Nanobody mutations against an ArsR family transcriptional regulator

The binder covers a patch formed by two helical stretches and their adjoining loops on an ArsR family transcriptional regulator from Pseudomonadota. Acidic side chains share this surface with tyrosines and valines. The binder is a 125-residue nanobody, numbered sequentially along its chain rather than by an antibody scheme. All structures and effects on binding described here are computed predictions, not laboratory measurements.

Target sequence: MDAFSIQKARREQTRWRVLCWLDAHRPERMTDLALLALVQTLYQDATIHELQRELDYLADRNLLSIKRKGERWAMRLTYQGVDIVEYTVPCPDGIGRPKNPA

Starting nanobody: QVQLQESGGGLVQAGGSLRLSCAASGRTFSTRGMGWFRQAPGKEREFVAAIRWHRGYTKYVDSVKGRFTISRDNSKNTVYLEMNSLKPEDTAVYYCGARVKKGPDYETESAYDYWGQGTQVTVSS

Folding the sequences together gives this model.
């Protein structure tokens, strides 16, 4: 895989895993710092800024909502985000949802 | 980690009604929905009805549409199956299942992670 494909896969997997972790944590919000620790189990060099870019990507598509208090972000899934995680709707491009649930 | 207890079964005449209950306890916050299945003697367990927590979607097997209604109580720990216009072919042991796994399929046994012990429904002519 070339560098473009590797970075694309990383962004798409990060987006999917964020949705999954928020789903497992429902109904509570999850902070960006807590999510970063989880992302770092997959990508040890992940930064808060990298994560925040993917959170904005998902929020722009109405898959999660972000509550911003200073430099801290807290996220929860929207109804549309839960639709994606539960496989009740087609997955949009840019999110690395596996074809079959686990 | 989720325990299910069915109740409300019994003997009823054709055309009658019953209300089944399925009470969930344990780690119920992890569930995504619940379903009812039934098994007549000598037959495979078959899907009857399901309800999903998200959006409240319900689904029914064709043979019970318009006669049975699945619903969830305000506490969200109990699911009901209102059975009206009962027929002898509805005679079966009714099982409640609870789902933790993801996916669109709520109509197969493998879609459910926990099961109750069942309650007998007998419809006489």
């Amino acid at each position: 895989m070339d560098a473009f494909s590797i970075q694309k896969a990383r962004r798409e997997q990060t987006r999917w895993r964020v949705l999954c972790w928020l789903d497992a944590h429902r109904p509570e919000r999850m902070t960006d710092l807590a999510l970063l620790a989880l992302v770092q189990t997959l990508y040890q060099d992940a930064t808060i800024h990298e994560l925040q870019r993917e959170l904005d990507y998902l929020a722009d598509r109405n898959l999660l909502s972000i509550k911003r208090k200073g430099e801290r972000w807290a996220m929860r899934l929207t109804y549309q985000g839960v639709d994606i995680v539960e496989y009740t709707v087609p997955c949009p491009d840019g999110i690395g949802r596996p074809k079959n649930p686990a | 980690q989720v325990q299910l207890q069915e109740s409300g079964g019994g003997l009823v005449q054709a055309g009658g009604s019953l209300r089944l209950s399925c009470a969930a306890s344990g780690r119920t916050f992890s569930t995504r929905g619940m379903g009812w299945f039934r098994q007549a003697p000598g037959k495979e367990r078959e899907f009857v009805a399901a309800i999903r927590w998200h959006r409240g979607y319900t689904k029914y097997v064709d043979s019970v549409k318009g006669r049975f209604t699945i619903s969830r109580d305000n506490s969200k720990n109990t699911v009901y199956l209102e059975m009206n216009s009962l027929k002898p072919e509805d005679t079966a042991v009714y099982y409640c299942g609870a789902r933790v796994k993801k996916g669109p399929d709520y109509e197969t046994e493998s879609a459910y992670d926990y099961w109750g012990q069942g309650t007998q429904v007998t419809v006489s002519s």

At the start, the nanobody's Arg32 (CDR1) pairs with target Asp23 and Glu86. Its His54 and Arg55 (CDR2) meet target Tyr79 and Asp83, and its Lys102 (CDR3) rests on target Val85. Each mutant is made from and compared with the baseline, the best design up to that point. All mutations are in the nanobody.

Mutant 1. E109P replaces a CDR3 glutamate that has no lasting contact with the target. The mutation is predicted to leave affinity about the same. Proline makes no steady contact either, which may be why the lost charge and stiffer backbone matter little. The baseline is unchanged.

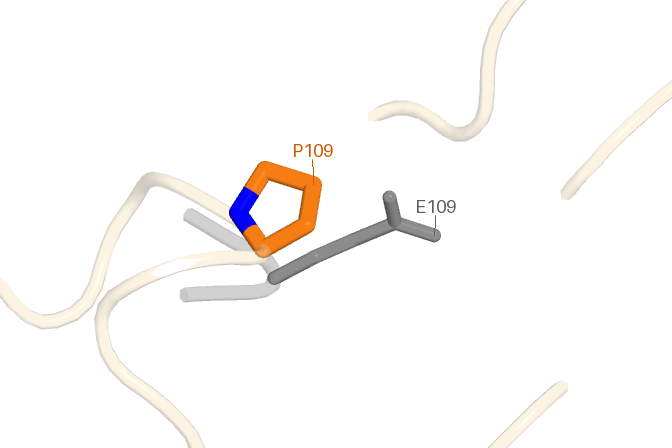
E109P, with no target residue near enough to draw; close-ups show the old side chain in gray, the new one in orange and target residues in blue. The close-ups each come from a single predicted structure, whose polar contacts are dashed; the text counts only contacts that most of the models share.

Mutant 2. R55Y+P104A changes two loops. In CDR2, Arg55 lies against target Tyr79 and forms a salt bridge with Asp83, while Pro104 in CDR3 only grazes target Glu86 and Tyr87. For this pair, predicted binding is much lower, and no reliable binding pose emerges. Tyrosine cannot replace the charge pairing, a plausible cause, but the effects of the two mutations cannot be separated. Neither is kept.

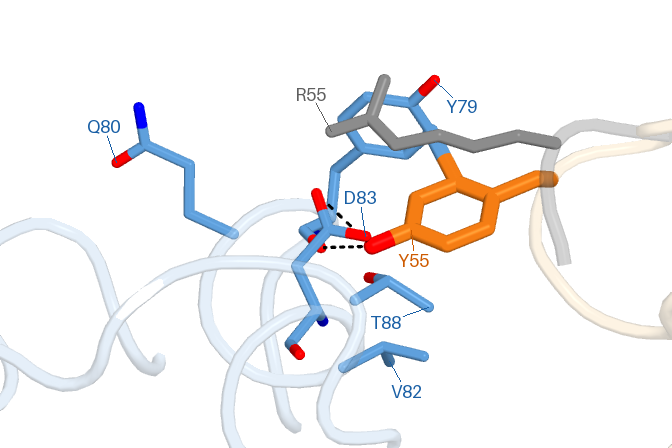
R55Y beside target Tyr79, Gln80, Val82, Asp83 and Thr88.

Mutant 3. R52S shortens a CDR2 arginine that lightly brushes target Glu86 and Thr88. With R52S, the binder is expected to bind far less tightly, and its placement becomes uncertain. Such light contacts do not explain so large a loss, though a positive charge near the acidic surface may matter. Arg52 stays.

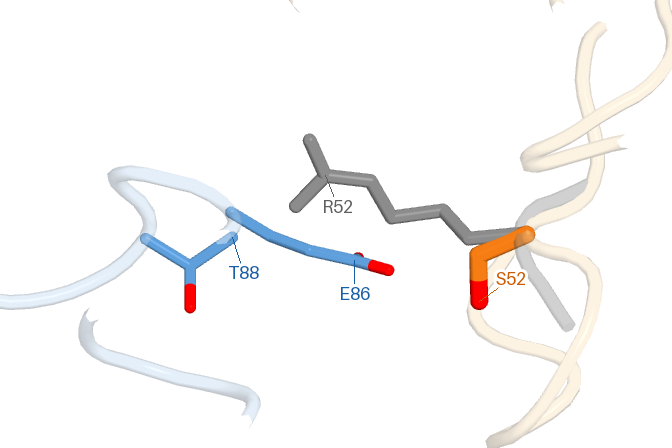
R52S laid onto the baseline pose, near target Glu86 and Thr88.

Mutant 4. H54N alters the CDR2 histidine that hydrogen-bonds to target Asp83 and the backbone of Tyr79 while packing against Tyr79 and Val82. The mutation greatly boosts predicted affinity. Asparagine retains all these contacts, and the nanobody's Lys102 now also rests on target Glu86. The smaller amide may make the same hydrogen bonds with a better fit than the ring allows. This mutant becomes the baseline.

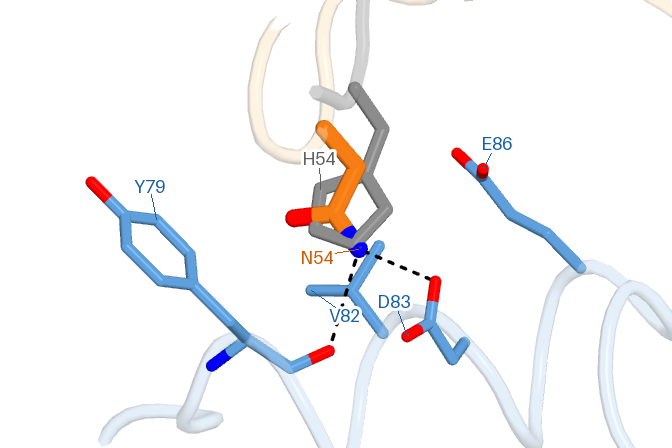
H54N among target Tyr79, Val82, Asp83 and Glu86.

Mutant 5. F29L+S30R changes neighbouring CDR1 residues, neither in steady contact with the target. For this pair, predicted binding is higher. The new residues form no lasting contacts here either, so the interface offers no direct explanation. A shift in loop shape or extra positive charge could contribute, but neither mutation can be credited alone. Both join the baseline.

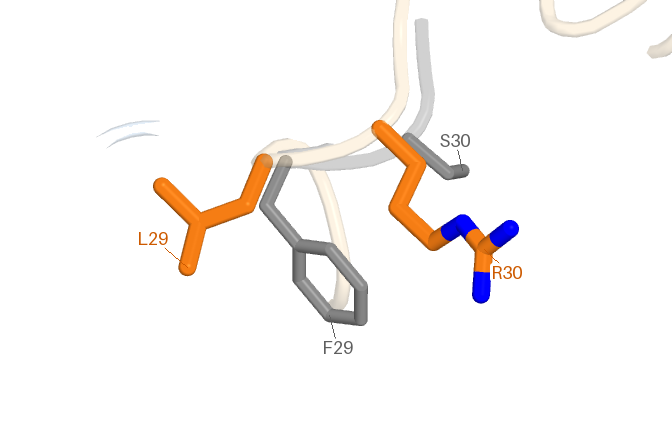
F29L+S30R, with no target residue close enough to appear.

Mutant 6. R55G removes the side chain that packs against target Tyr79 and pairs with Asp83. With R55G, the binder is expected to bind much less tightly, and it finds no dependable pose. Glycine offers neither charge nor packing surface, and it may also loosen CDR2. Arg55 is retained.

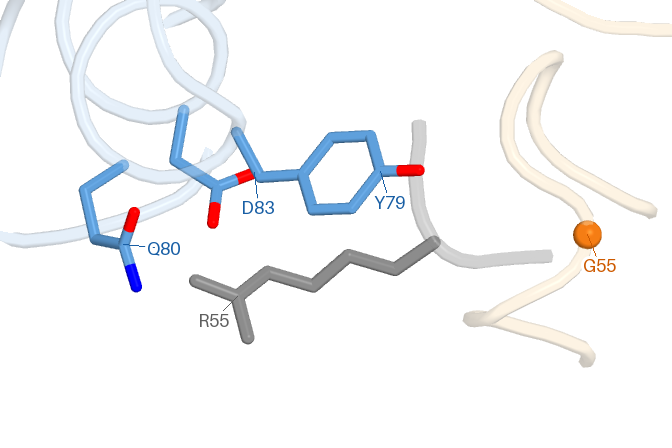
R55G overlaid on the baseline pose, with target Tyr79, Gln80 and Asp83.

Mutant 7. G103S adds a side chain to a CDR3 glycine whose backbone hydrogen-bonds to the backbone of target Glu86. The mutation is predicted to compromise affinity. Serine only skims Glu86, and the hydrogen bond is gone. The close backbone approach probably needs glycine's small size or flexibility, and the baseline keeps it.

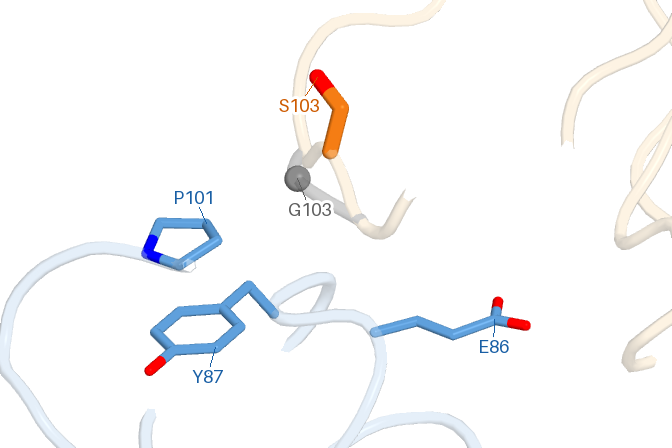
G103S next to target Glu86, Tyr87 and Pro101.

Mutant 8. R52Y replaces Arg52, which in the current baseline hydrogen-bonds to and lies against target Thr88. For R52Y, computed binding is far lower. Tyrosine holds no steady contact with the target. Since serine also fares poorly here, bulk or a hydroxyl seems no substitute for arginine's flexible reach and charge. The mutation is dropped.

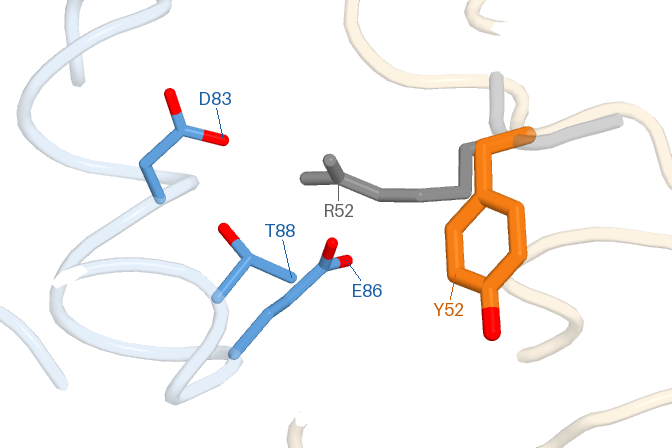
R52Y with target Asp83, Glu86 and Thr88.

Mutant 9. N54R puts a long, charged side chain where Asn54 hydrogen-bonds to target Asp83 and the Tyr79 backbone and packs against Tyr79 and Val82. With N54R, the binder is expected to bind far less tightly, with no well-defined pose. Despite the acids nearby, arginine is probably too long for a site that accommodates histidine and asparagine. Asn54 stays.

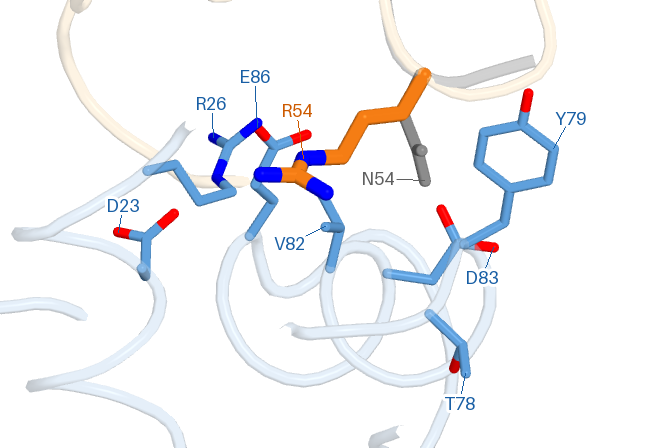
N54R placed on the baseline pose, near target residues including Tyr79, Val82, Asp83 and Glu86.

Mutant 10. R32T+R52Y replaces two arginines. Arg32 forms salt bridges with target Asp23 and Glu86, packs against Glu86 and sits near the like charge of target Arg26; Arg52 holds target Thr88. The pair severely compromises predicted affinity, and the complex cannot be modelled with confidence. Threonine cannot form salt bridges, but R52Y alone already causes a large predicted loss, so the share due to R32T is unknown. Neither is adopted.

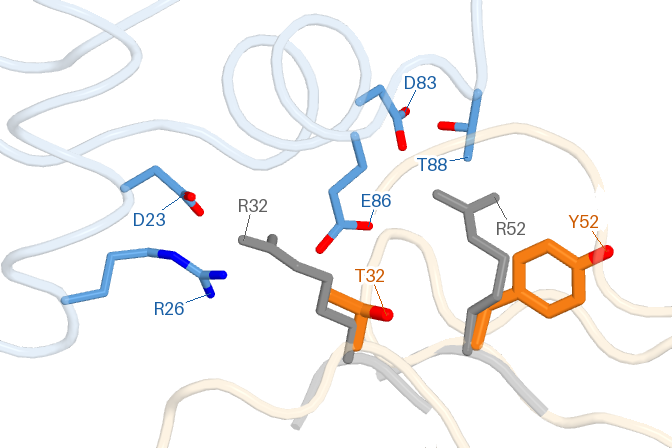
R32T+R52Y laid onto the baseline pose, with target Asp23, Arg26, Asp83, Glu86 and Thr88.

Mutant 11. K102W places a large aromatic ring in CDR3, where Lys102 lies across target Val85 and Glu86. For K102W, predicted binding is much lower, and no trustworthy pose is found. The rigid ring may fit poorly where a slender chain rests, and it removes a positive charge beside an acidic surface. Lys102 remains.

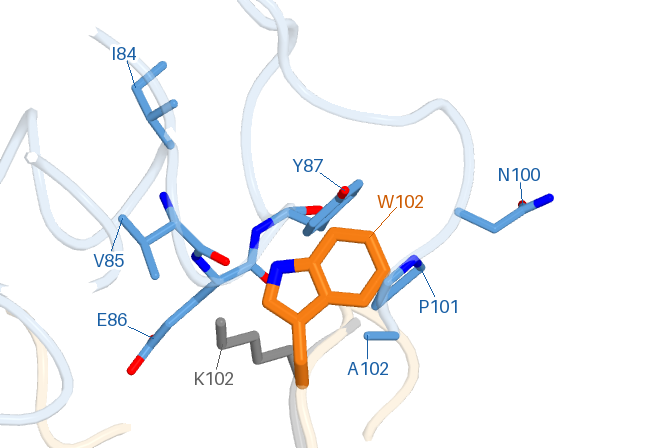
K102W overlaid on the baseline pose, near target residues including Val85, Glu86, Tyr87 and Pro101.

Mutant 12. R32P changes only the CDR1 arginine that bridges target Asp23 and Glu86. With R32P, the binder is expected to bind less tightly. Proline still packs against Glu86 but loses both salt bridges. The nanobody's Lys102 now pairs with target Asp23, which may soften the loss, while its Arg30 comes near the like charge of target Arg26. The baseline keeps Arg32.

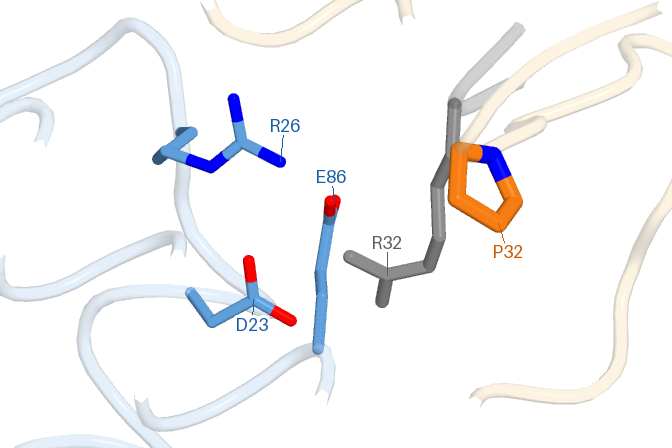
R32P facing target Asp23, Arg26 and Glu86.

Mutant 13. R55N puts a short, neutral amide in place of the arginine that contacts target Tyr79 and Asp83. The mutation is predicted to compromise affinity heavily. Asparagine makes only glancing contact with either residue. Together with the glycine result, this suggests that the position needs length, positive charge or both. The baseline does not change.

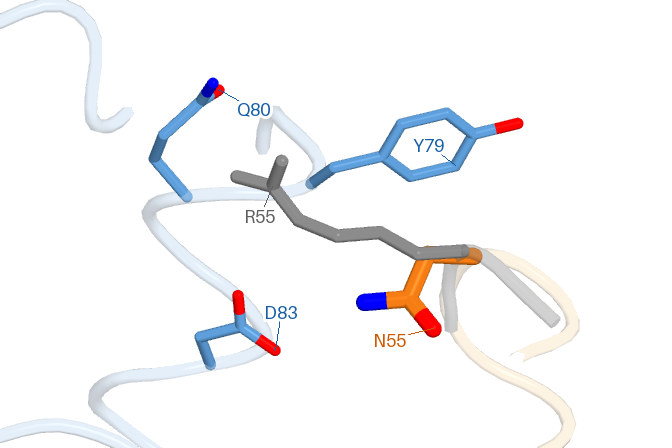
R55N alongside target Tyr79, Gln80 and Asp83.

Mutant 14. N54S trims the asparagine that contacts target Tyr79, Val82 and Asp83. For N54S, modelled binding is far lower. Serine keeps the hydrogen bond to Asp83 but loses the bond to the Tyr79 backbone and the packing against Tyr79 and Val82. It appears too short to span the site, and Asn54 is kept.

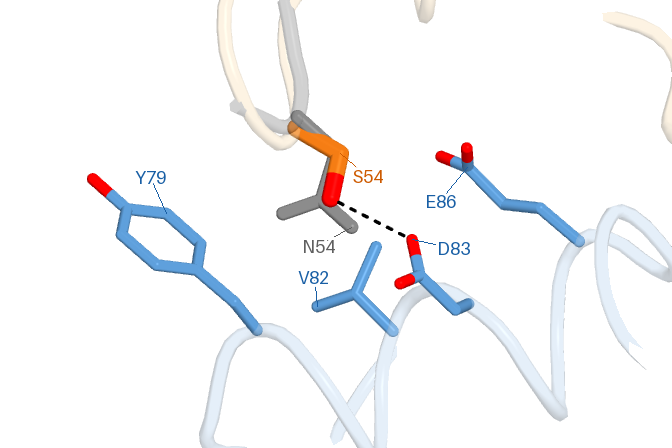
N54S with target Tyr79, Val82, Asp83 and Glu86.

Mutant 15. R52L+N54F makes two CDR2 positions hydrophobic, replacing the side chains that hydrogen-bond to target Thr88 (from Arg52) and to target Tyr79 and Asp83 (from Asn54). With both mutations, the binder is expected to bind much less tightly, and it settles into no clear pose. Neither new side chain can supply those bonds, so either or both may be responsible. Both are discarded.

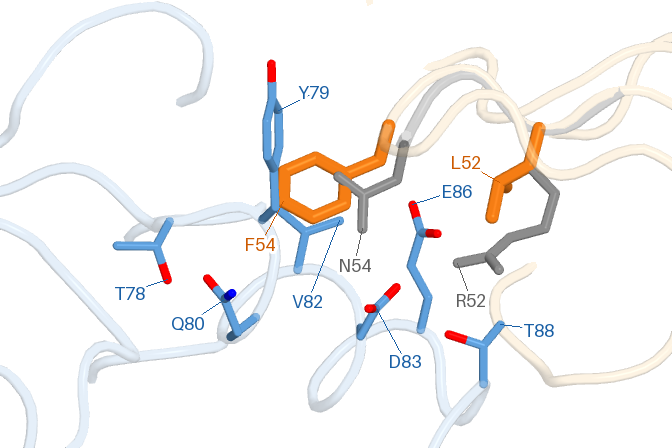
R52L+N54F placed on the baseline pose, near target residues including Tyr79, Val82, Asp83 and Thr88.

Mutant 16. A111I enlarges a CDR3 alanine with no lasting target contact. The mutation boosts predicted affinity. Isoleucine makes no steady contact either, but the interface shifts elsewhere. The nanobody's Tyr57 now hydrogen-bonds to and packs against target Asp83, and its Pro104 rests on target Tyr87. Meanwhile, Arg52 loses its hydrogen bond to target Thr88, and Lys102 its packing on target Glu86. The effect is probably indirect, perhaps through how CDR3 is supported. This mutant becomes the baseline.

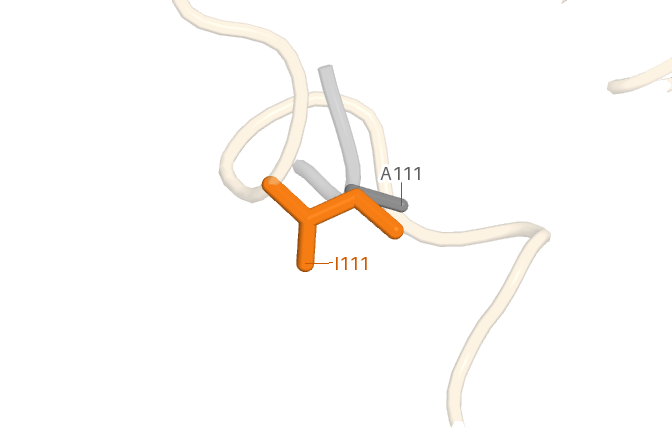
A111I, with no target residue within drawing range.

Mutant 17. K102Y replaces Lys102, which now rests only on target Val85. For K102Y, predicted binding is far lower. Yet tyrosine hydrogen-bonds to target Asp23 and packs against Val85, Glu86, Tyr87 and Pro101, so the contacts do not explain the loss. As with tryptophan, the missing charge or the rigid ring may be the cost. Lys102 stays.

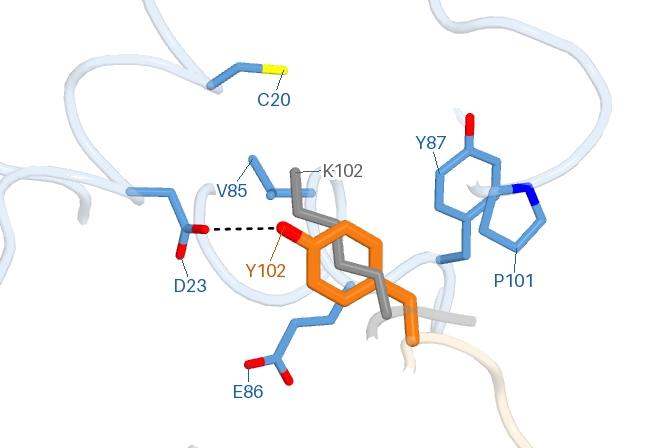
K102Y among target Cys20, Asp23, Val85, Glu86, Tyr87 and Pro101.

The best design overall is mutant 16, which carries F29L+S30R+H54N+A111I. It is predicted to bind far more tightly than the starting nanobody, with a confidently modelled interface.

Final nanobody: QVQLQESGGGLVQAGGSLRLSCAASGRTLRTRGMGWFRQAPGKEREFVAAIRWNRGYTKYVDSVKGRFTISRDNSKNTVYLEMNSLKPEDTAVYYCGARVKKGPDYETESIYDYWGQGTQVTVSS

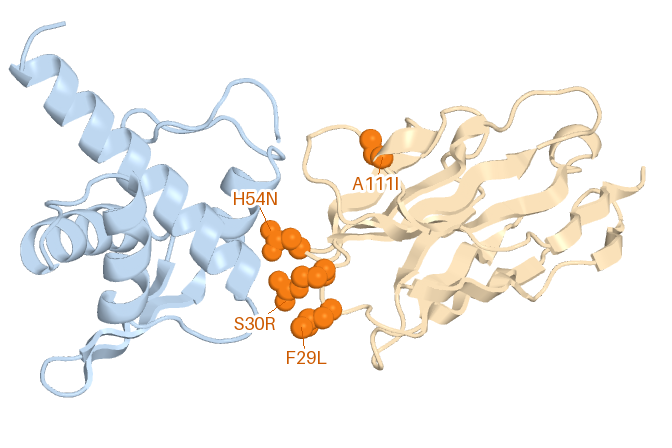
The whole final complex, with the target in pale blue, the nanobody in pale orange and side chains that differ from the start as orange spheres.

The final model shows some contacts not seen in the individual comparisons. The nanobody's Leu29 rests on target Pro27, its Arg30 hydrogen-bonds to the backbone of target Arg26, and its Arg52 forms a salt bridge with target Glu86.

Against this target, the predictions favor long, positive side chains facing the acidic patch: nanobody Arg32 for target Asp23 and Glu86, Arg52 for Glu86 and Thr88, and Arg55 for Asp83 and the surface of Tyr79. At nanobody position 54, they favor a medium-sized polar side chain, best of all asparagine, that reaches both target Asp83 and the Tyr79 backbone. In CDR3, they favor lysine at 102 over target Val85, and glycine at 103 for the backbone bond to target Glu86. The nanobody's Tyr57 and Pro104 complete the interface, although neither is mutated alone. Positions with little direct contact can also help, as Ile111 and the pair Leu29 and Arg30 suggest.

The predictions argue against neutral replacements for the three interface arginines, a much shorter or longer side chain at 54, aromatic rings at 102 and even a small side chain at 103.